# Side-chain swaps in a nanobody against a Bacillales DUF2922 protein

The target, a DUF2922 domain-containing protein from Bacillales: MAKTLEIQFLTENGKTASLTVDSPKEPIDTAAVKQAMEELIAADIFAGPSGKLVSVKGARVIDRNVTDYELV

The starting nanobody (VHH): EVQLVESGGRLVRTGGSLRLSCAASGRTSSVIIYGWFRQAPGKEREVVAAIIKIIDMAWHADFVKGRFTISRDNAKNTVYLQMNSLKPEDTAVYYCAAFEVLGKRSYKEYWGQGTQVTVSS

The predicted pose of the binder on its target:
Amino acid sequence: MAKTLEIQFLTENGKTASLTVDSPKEPIDTAAVKQAMEELIAADIFAGPSGKLVSVKGARVIDRNVTDYELV
Amino acid sequence: EVQLVESGGRLVRTGGSLRLSCAASGRTSSVIIYGWFRQAPGKEREVVAAIIKIIDMAWHADFVKGRFTISRDNAKNTVYLQMNSLKPEDTAVYYCAAFEVLGKRSYKEYWGQGTQVTVSS
């Protein structure tokens, strides 16, 4: 699984902070993801330079596909 | 009411591997996040990796991505940190932590005693 889940938060400084999770469990349970993001906000352990996480902004799955061509 | 005991820290060479263990006991059913943190001399403690139980997902900080893997044995209530391709900058005391969320912006932290990892050049 080469997919990543990017979960995005609004910070107290009005910026966006993102966390990425490798090989997310599929199918994505959006209710569970939202609840996990609320728990991360509550735990307050991921404060960065843009301040504390305040609210959920969104989530997306990044699925990178690569096709290699041999040039002979 | 949650006790955490780390083990496995030692001296290893650059490029080496090491697995840390964290045995959790007590009232662990309320724990929602397990994490590994580290603190190098003169630096602030930083999160290395975490397991978010409700979505059964492992998260890793960018500076260890591809080298460290957090995992959990649910039956043994044990959290692991597999550390590969170790570098001298990984030298730190590694702490296991557990977090119980009590409400909006309210949580309880439980910490182990720490285990020293030293990576020689």
């Amino acid at each position: 699984m080469a997919k990543t889940l990017e979960i995005q938060f609004l910070t107290e400084n009005g910026k966006t902070a993102s966390l990425t999770v490798d090989s997310p469990k599929e199918p994505i349970d959006t209710a569970a993801v939202k609840q996990a993001m609320e728990e991360l906000i509550a735990a307050d352990i991921f404060a960065g330079p843009s301040g504390k996480l305040v609210s959920v902004k969104g989530a997306r799955v990044i699925d990178r596909n690569v096709t290699d061509y041999e040039l002979v | 009411e949650v006790q955490l005991v780390e083990s496995g820290g030692r001296l290893v060479r650059t490029g080496g591997s090491l697995r840390l263990s964290c045995a959790a006991s007590g009232r662990t059913s309320s724990v929602i996040i397990y994490g590994w943190f580290r603190q190098a001399p003169g630096k602030e403690r930083e999160v290395v990796a975490a397991i978010i139980k409700i979505i059964d997902m492992a998260w890793h900080a960018d500076f260890v991505k591809g080298r460290f893997t957090i995992s959990r044995d649910n039956a043994k209530n044990t959290v692991y940190l597999q550390m590969n391709s170790l570098k001298p900058e990984d030298t730190a005391v590694y702490y296991c932590a557990a977090f119980e969320v009590l409400g909006k912006r309210s949580y309880k932290e439980y910490w182990g005693q720490g285990t020293q990892v030293t990576v020689s050049s």

The site combines a helical stretch of the target, running from A32 to A43 and including the acidic E39, with strand residues such as L19 and V21 and the loops around K25 and I45. The binder's CDR2 initially lies against the helix and strand, CDR1 meets target E39, and CDR3 covers the end of the helix. Residues are numbered sequentially along each chain, not by an antibody scheme.

All structures are modelled, and every effect on binding comes from a computed interface score rather than an experiment. Each step modifies the working design, the best variant so far, and is compared with it.

## CDR1 and CDR3 at the end of the helix

The first step, F99D in CDR3, is predicted to diminish binding. Binder F99 rests against target I45, and with aspartate there the complex cannot be modelled reliably. Placing a charge beside this nonpolar side chain is a likely cause.

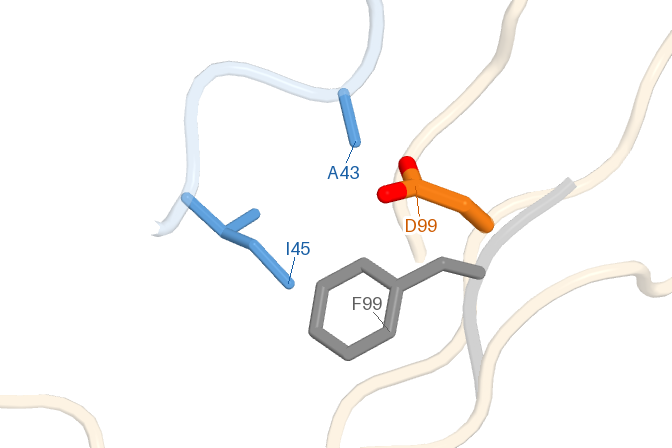
F99D beside target A43 and I45, with the old side chain in gray, the new one in orange and target residues in blue. These views use one predicted model apiece and draw its polar contacts as dashes; the text counts only contacts that most of the models share.

With I32Y in CDR1, predicted affinity is essentially unchanged. Isoleucine and tyrosine both lie against target E39, so the ring and hydroxyl appear to add nothing useful. The working design keeps I32.

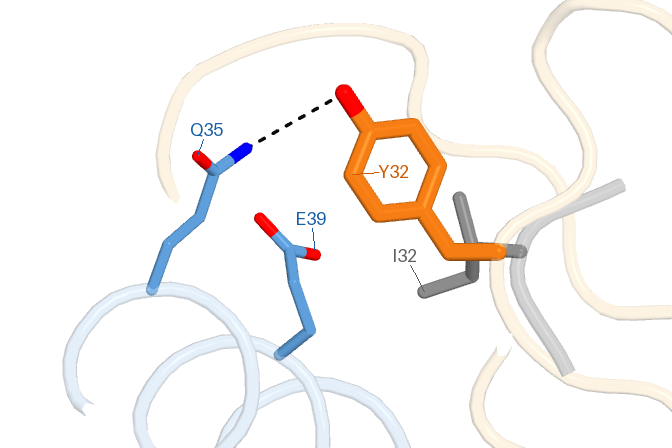
I32Y with target Q35 and E39.

V101L in CDR3 is about level by the score and is not adopted. Binder V101 touches target A42, whereas leucine finds no consistent partner, which suggests that this small contact contributes little.

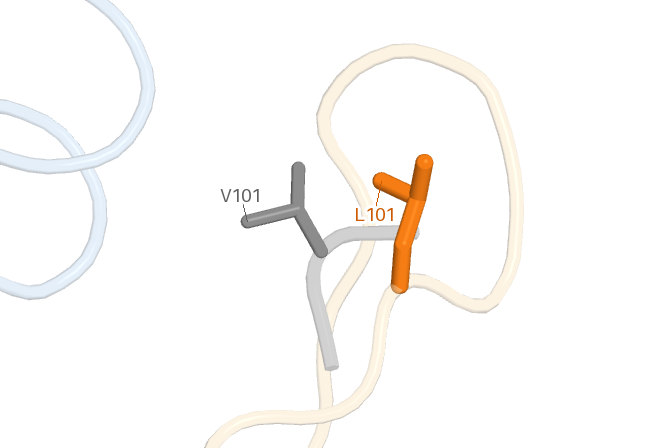
V101L, with the old binder laid onto the new pose and no target residue near enough to draw.

Swapping in tryptophan in CDR1, I33W, decreases predicted affinity. Binder I33 only grazes target L40, A43 and I45, and the variant has no dependable placement. The space beside these nonpolar residues may be too tight for an indole ring.

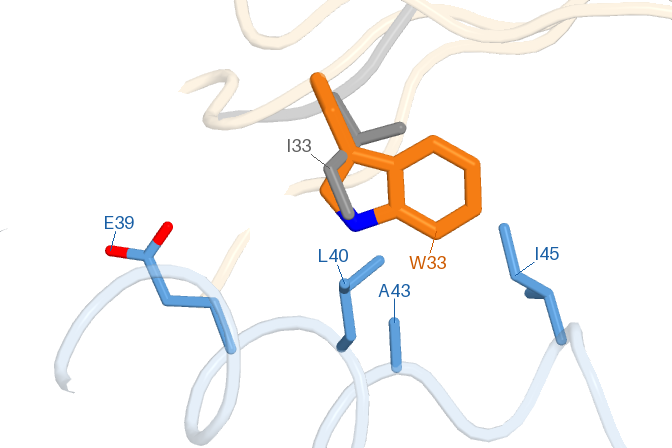
I33W laid onto the earlier pose, near target E39, L40, A43 and I45.

## CDR2 across the helix and strand

I54F in CDR2 is inferior by the score. Binder I54 sits against target Q35 and A36, while the phenylalanine variant yields no trustworthy arrangement. A rigid ring may fit this helix surface poorly.

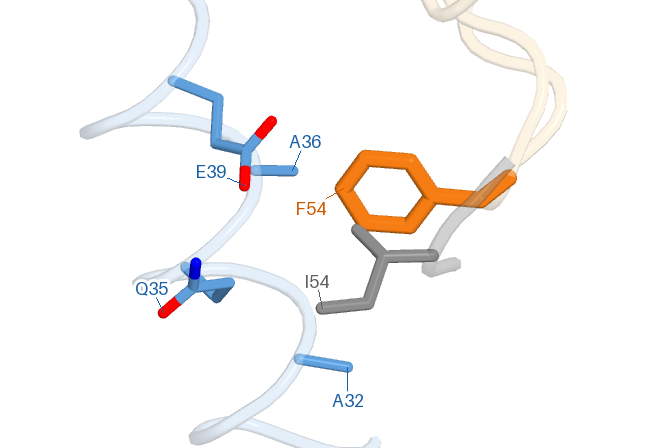
I54F facing target A32, Q35, A36 and E39.

At the same position, I54R increases predicted affinity and enters the working design. Arginine retains the contacts with target Q35 and A36, reaches A32 and forms a salt bridge with E39. Its flexible stem and charged tip plausibly suit a surface where alanines adjoin an acid. Elsewhere, binder D56 gains a salt bridge with target K25, and binder K65 a hydrogen bond to target T20.

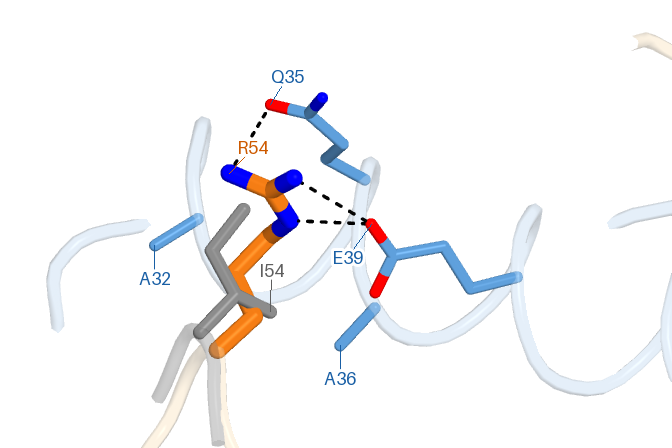
I54R facing target A32, Q35, A36 and E39.

M57I, also in CDR2, is predicted to diminish binding. Methionine spans target L5, V21 and P24, but isoleucine meets only V21, probably because its branched side chain has less reach. Binder D56 also loses its close fit against target K25.

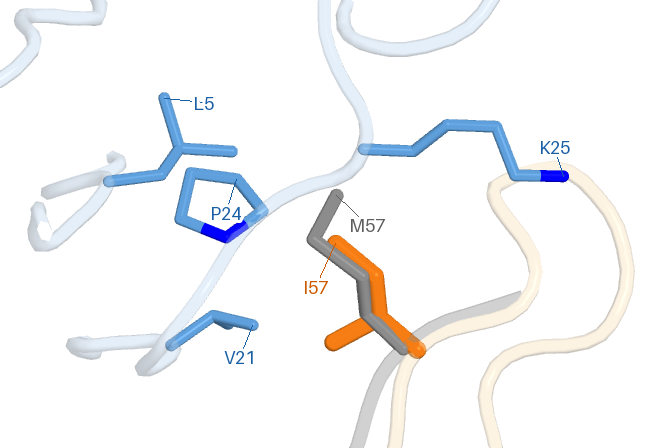
M57I among target L5, V21, P24 and K25.

M57G is predicted to boost binding and is carried forward. Glycine gives up the methionine contacts and merely skims target V21 through P24, but new backbone hydrogen bonds join binder I55 to target K25 and binder A58 to target D22. Binder I52 also reaches target V21. Removing the side chain seems to let the main chains pair, outweighing the loss of the binder's D56 salt bridge and K65 hydrogen bond.

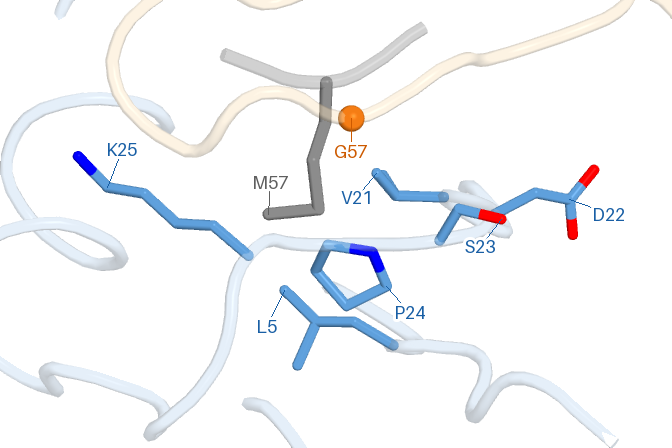
M57G alongside target L5 and the stretch from V21 to K25.

## The helix-facing residues and their neighbours

R54T and I55E together decrease predicted affinity sharply. In the working design, binder R54 bonds with target K25, Q35 and E39, while binder I55 covers target A32, V33 and A36. The variant cannot be placed with confidence. Losing the salt bridge and bringing an acid to a nonpolar patch could both contribute.

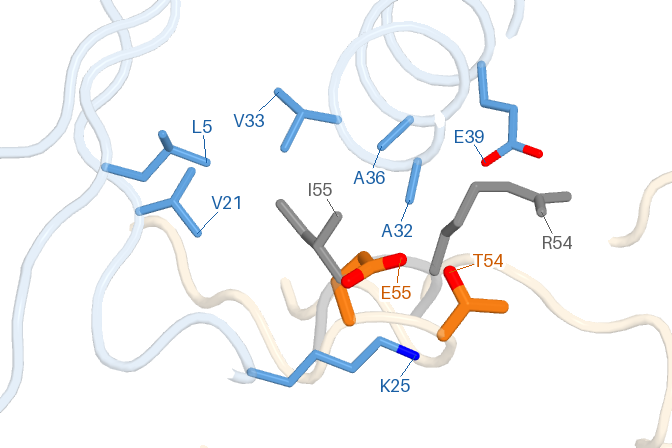
R54T and I55E laid onto the earlier pose, near target K25, A32, V33, A36 and E39.

The CDR2 pair I52K and R54N is far inferior by the score. Binder I52 normally nestles against target V21 and L40, an unpromising setting for a charged lysine, and asparagine cannot reproduce arginine's salt bridge with target E39. No reliable complex emerges, and the two effects cannot be separated.

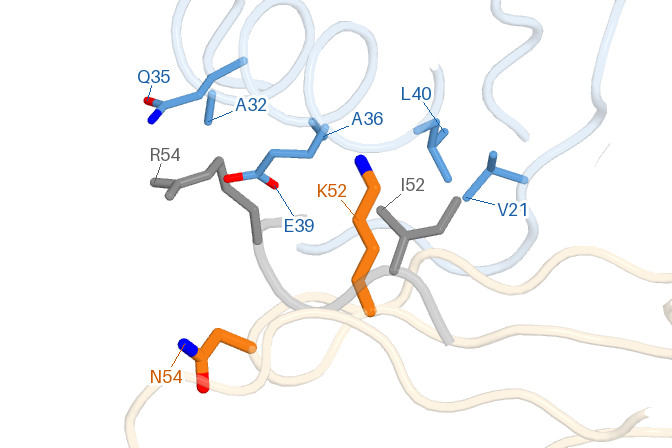
I52K and R54N laid onto the earlier pose, near target V21, Q35, E39 and L40.

Combining I55F with D56G is predicted to diminish binding greatly. Phenylalanine keeps the backbone bond to target K25 and, while leaving target A32, extends to L5, I7, V21 and L40. However, glycine retains little of binder D56's contact with target K25, and binder I52 parts from target V21. Wider nonpolar contact is evidently no guarantee of a better fit, though either swap could be responsible.

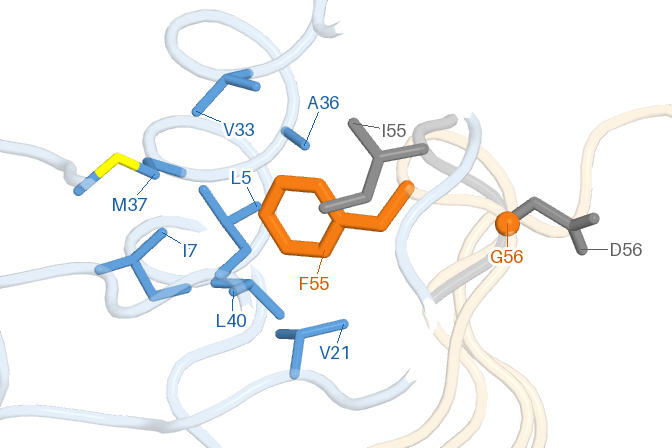
I55F and D56G with target L5, I7, V21, V33, A36, M37 and L40.

R54W alone brings a large decrease in predicted affinity. Arginine's bonds to target Q35 and E39 give way to a complex too uncertain to interpret. A bulky, neutral indole presumably offers neither the charge nor the flexibility that suits this spot.

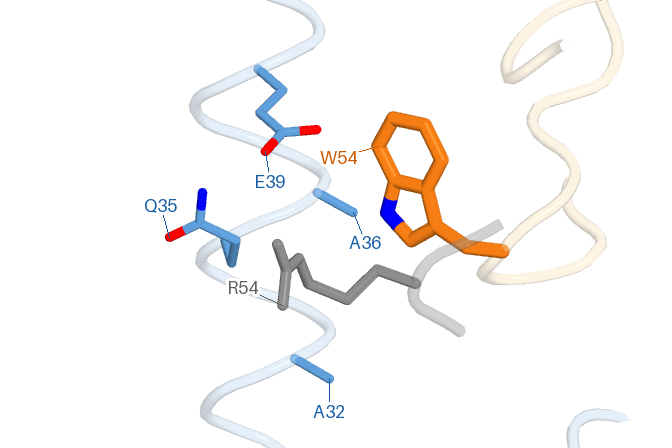
R54W facing target A32, Q35, A36 and E39.

R54S, paired with Y107S in CDR3, is inferior by the score. Binder S54 hydrogen-bonds to target E39 but lacks arginine's salt bridge and broad coverage of the helix. Binder S107 trades tyrosine's contact with target A42 for a hydrogen bond to that residue's backbone. These bonds, and a new contact between binder I52 and target A36, apparently fail to make up for the two larger side chains.

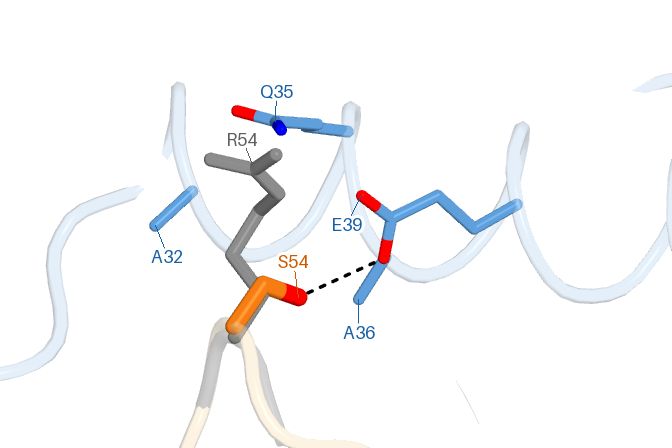
R54S facing target A32, Q35, A36 and E39.

With I55V and G57S, predicted affinity decreases. Valine still touches target A32, V33 and A36, but the backbone bond to K25 disappears. Serine settles against target V21, which binder I52 no longer reaches. A side chain at binder position 57 may hinder main-chain pairing, although this step does not isolate it.

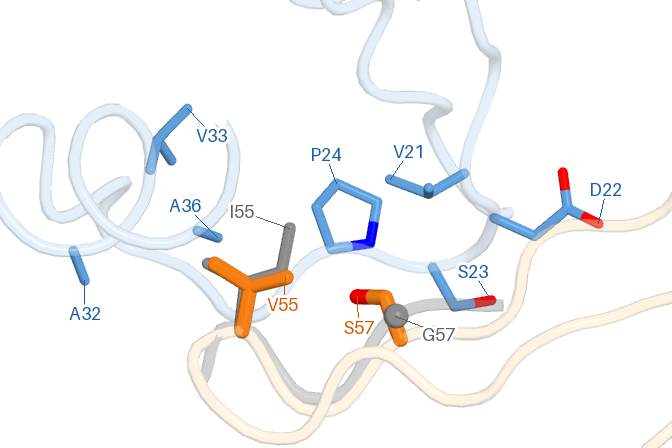
I55V and G57S with target V21 through P24, A32, V33 and A36.

I32A in CDR1 and I55L in CDR2 are together superior by the score, and both join the working design. Binder A32 still meets target E39. Leucine keeps the backbone bond to target K25 and the contacts with V33 and A36, while releasing target A32. In the binder's framework, H60 gains a hydrogen bond to target D22. A subtle reseating may explain the gain, which cannot be assigned to either swap alone.

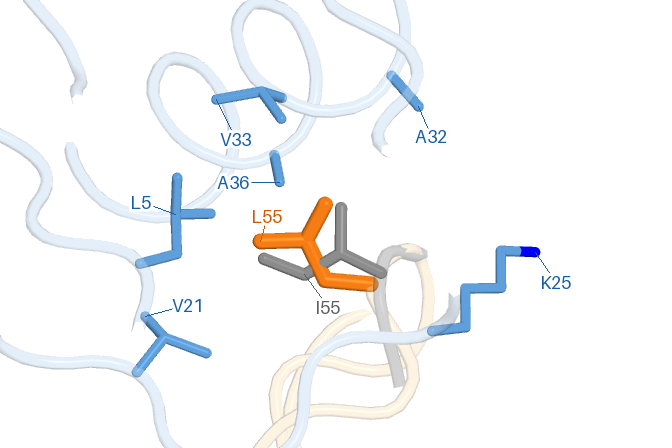
I55L among target L5, V21, K25, A32, V33 and A36.

R54Y is predicted to diminish binding severely. Tyrosine lies against target Q35 and A36 but loses the hydrogen bond to Q35 and the salt bridge with E39. Binder L55 picks up target L5 and V21 as binder I52 loses V21. The missing polar interactions are the likeliest cost.

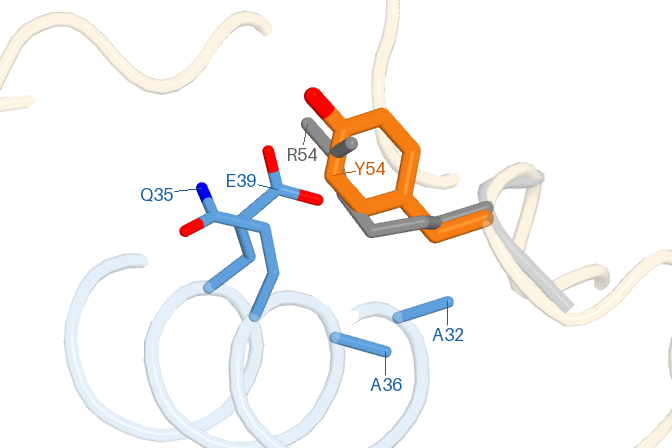
R54Y facing target A32, Q35, A36 and E39.

R54H decreases predicted affinity. Histidine hydrogen-bonds to target Q35 and E39, which may be why it costs less than tyrosine. Shorter than arginine and mostly neutral, it makes no salt bridge and misses target A32 and A36. Added contacts from binder L55 and Y107 do not appear to compensate.

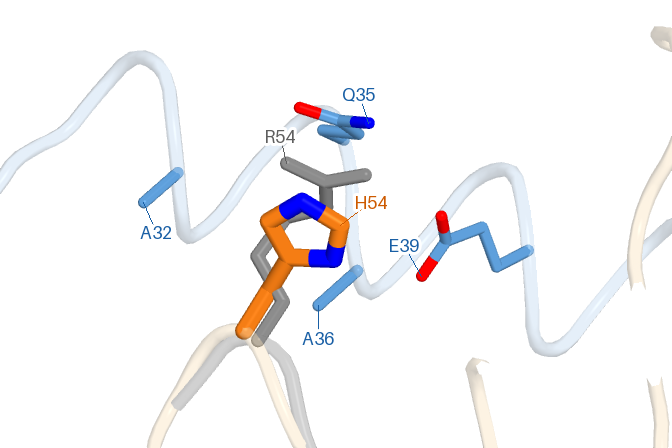
R54H facing target A32, Q35, A36 and E39.

## The loop and strand flanking the helix

F99Y in CDR3 leaves predicted affinity about where it was, and the working design retains F99. Tyrosine preserves the contact with target I45 and adds A43. Considered alongside F99D, this suggests that the ring is useful and the hydroxyl merely tolerated.

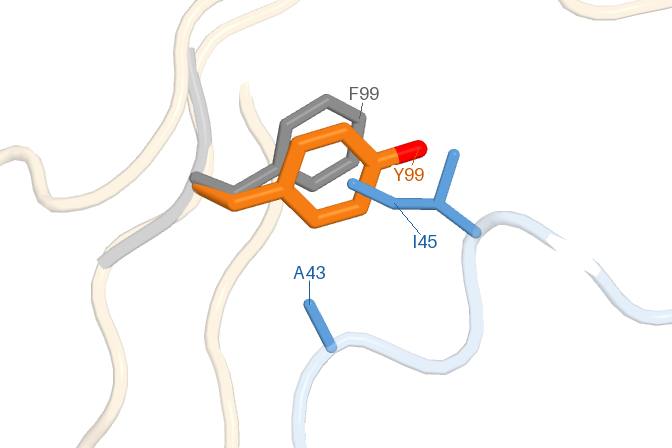
F99Y beside target A43 and I45.

G57H in CDR2 is inferior by the score. Where glycine hardly meets the target, histidine leans on target V21 and hydrogen-bonds to the T20 backbone. Yet binder L55 loses its backbone bond to target K25, binder D56 leaves that same lysine, and binder I52 leaves target V21. The added bulk probably props CDR2 away from the target.

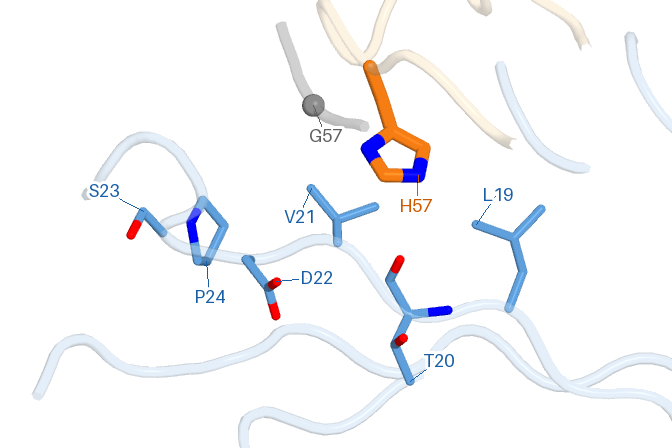
G57H alongside target L19 through P24.

## The assembled interface

The best design overall carries I32A, I54R, I55L and M57G: EVQLVESGGRLVRTGGSLRLSCAASGRTSSVAIYGWFRQAPGKEREVVAAIIKRLDGAWHADFVKGRFTISRDNAKNTVYLQMNSLKPEDTAVYYCAAFEVLGKRSYKEYWGQGTQVTVSS

It is far superior to the starting design by the score, and its interface is predicted with moderate confidence.

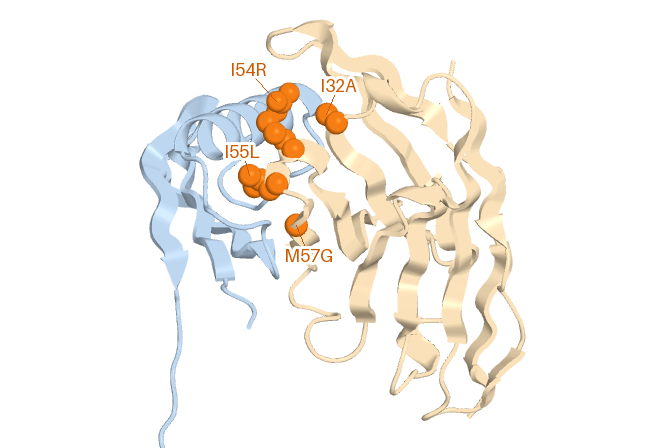
The whole final complex, with the target in pale blue, the binder in pale orange and the side chains that differ from the start as orange spheres.

The predictions favor a binder anchored through CDR2. Position 54 shows the clearest preference: arginine lies along the helix, hydrogen-bonds to target Q35 and pairs with target E39. Glycine is preferred at binder position 57, apparently because it allows backbone bonds to target D22 and K25. Aliphatic side chains complete this region, with binder I52 against target V21 and L40, and binder L55 against target V33 and A36, although the leucine is tested only together with I32A.

Around this core, the favored design covers target I45 with binder I33, F37 and an aromatic residue at 99, and target F46 with binder V47 and W59. Binder positions 32 and 101 appear more permissive. The predictions argue against aromatic residues at binder position 54, tryptophan at 33, aspartate at 99, and side chains at 57 that crowd the backbone. Paired swaps also caution, less directly, against short polar residues at 54 and charges at 52 or 55.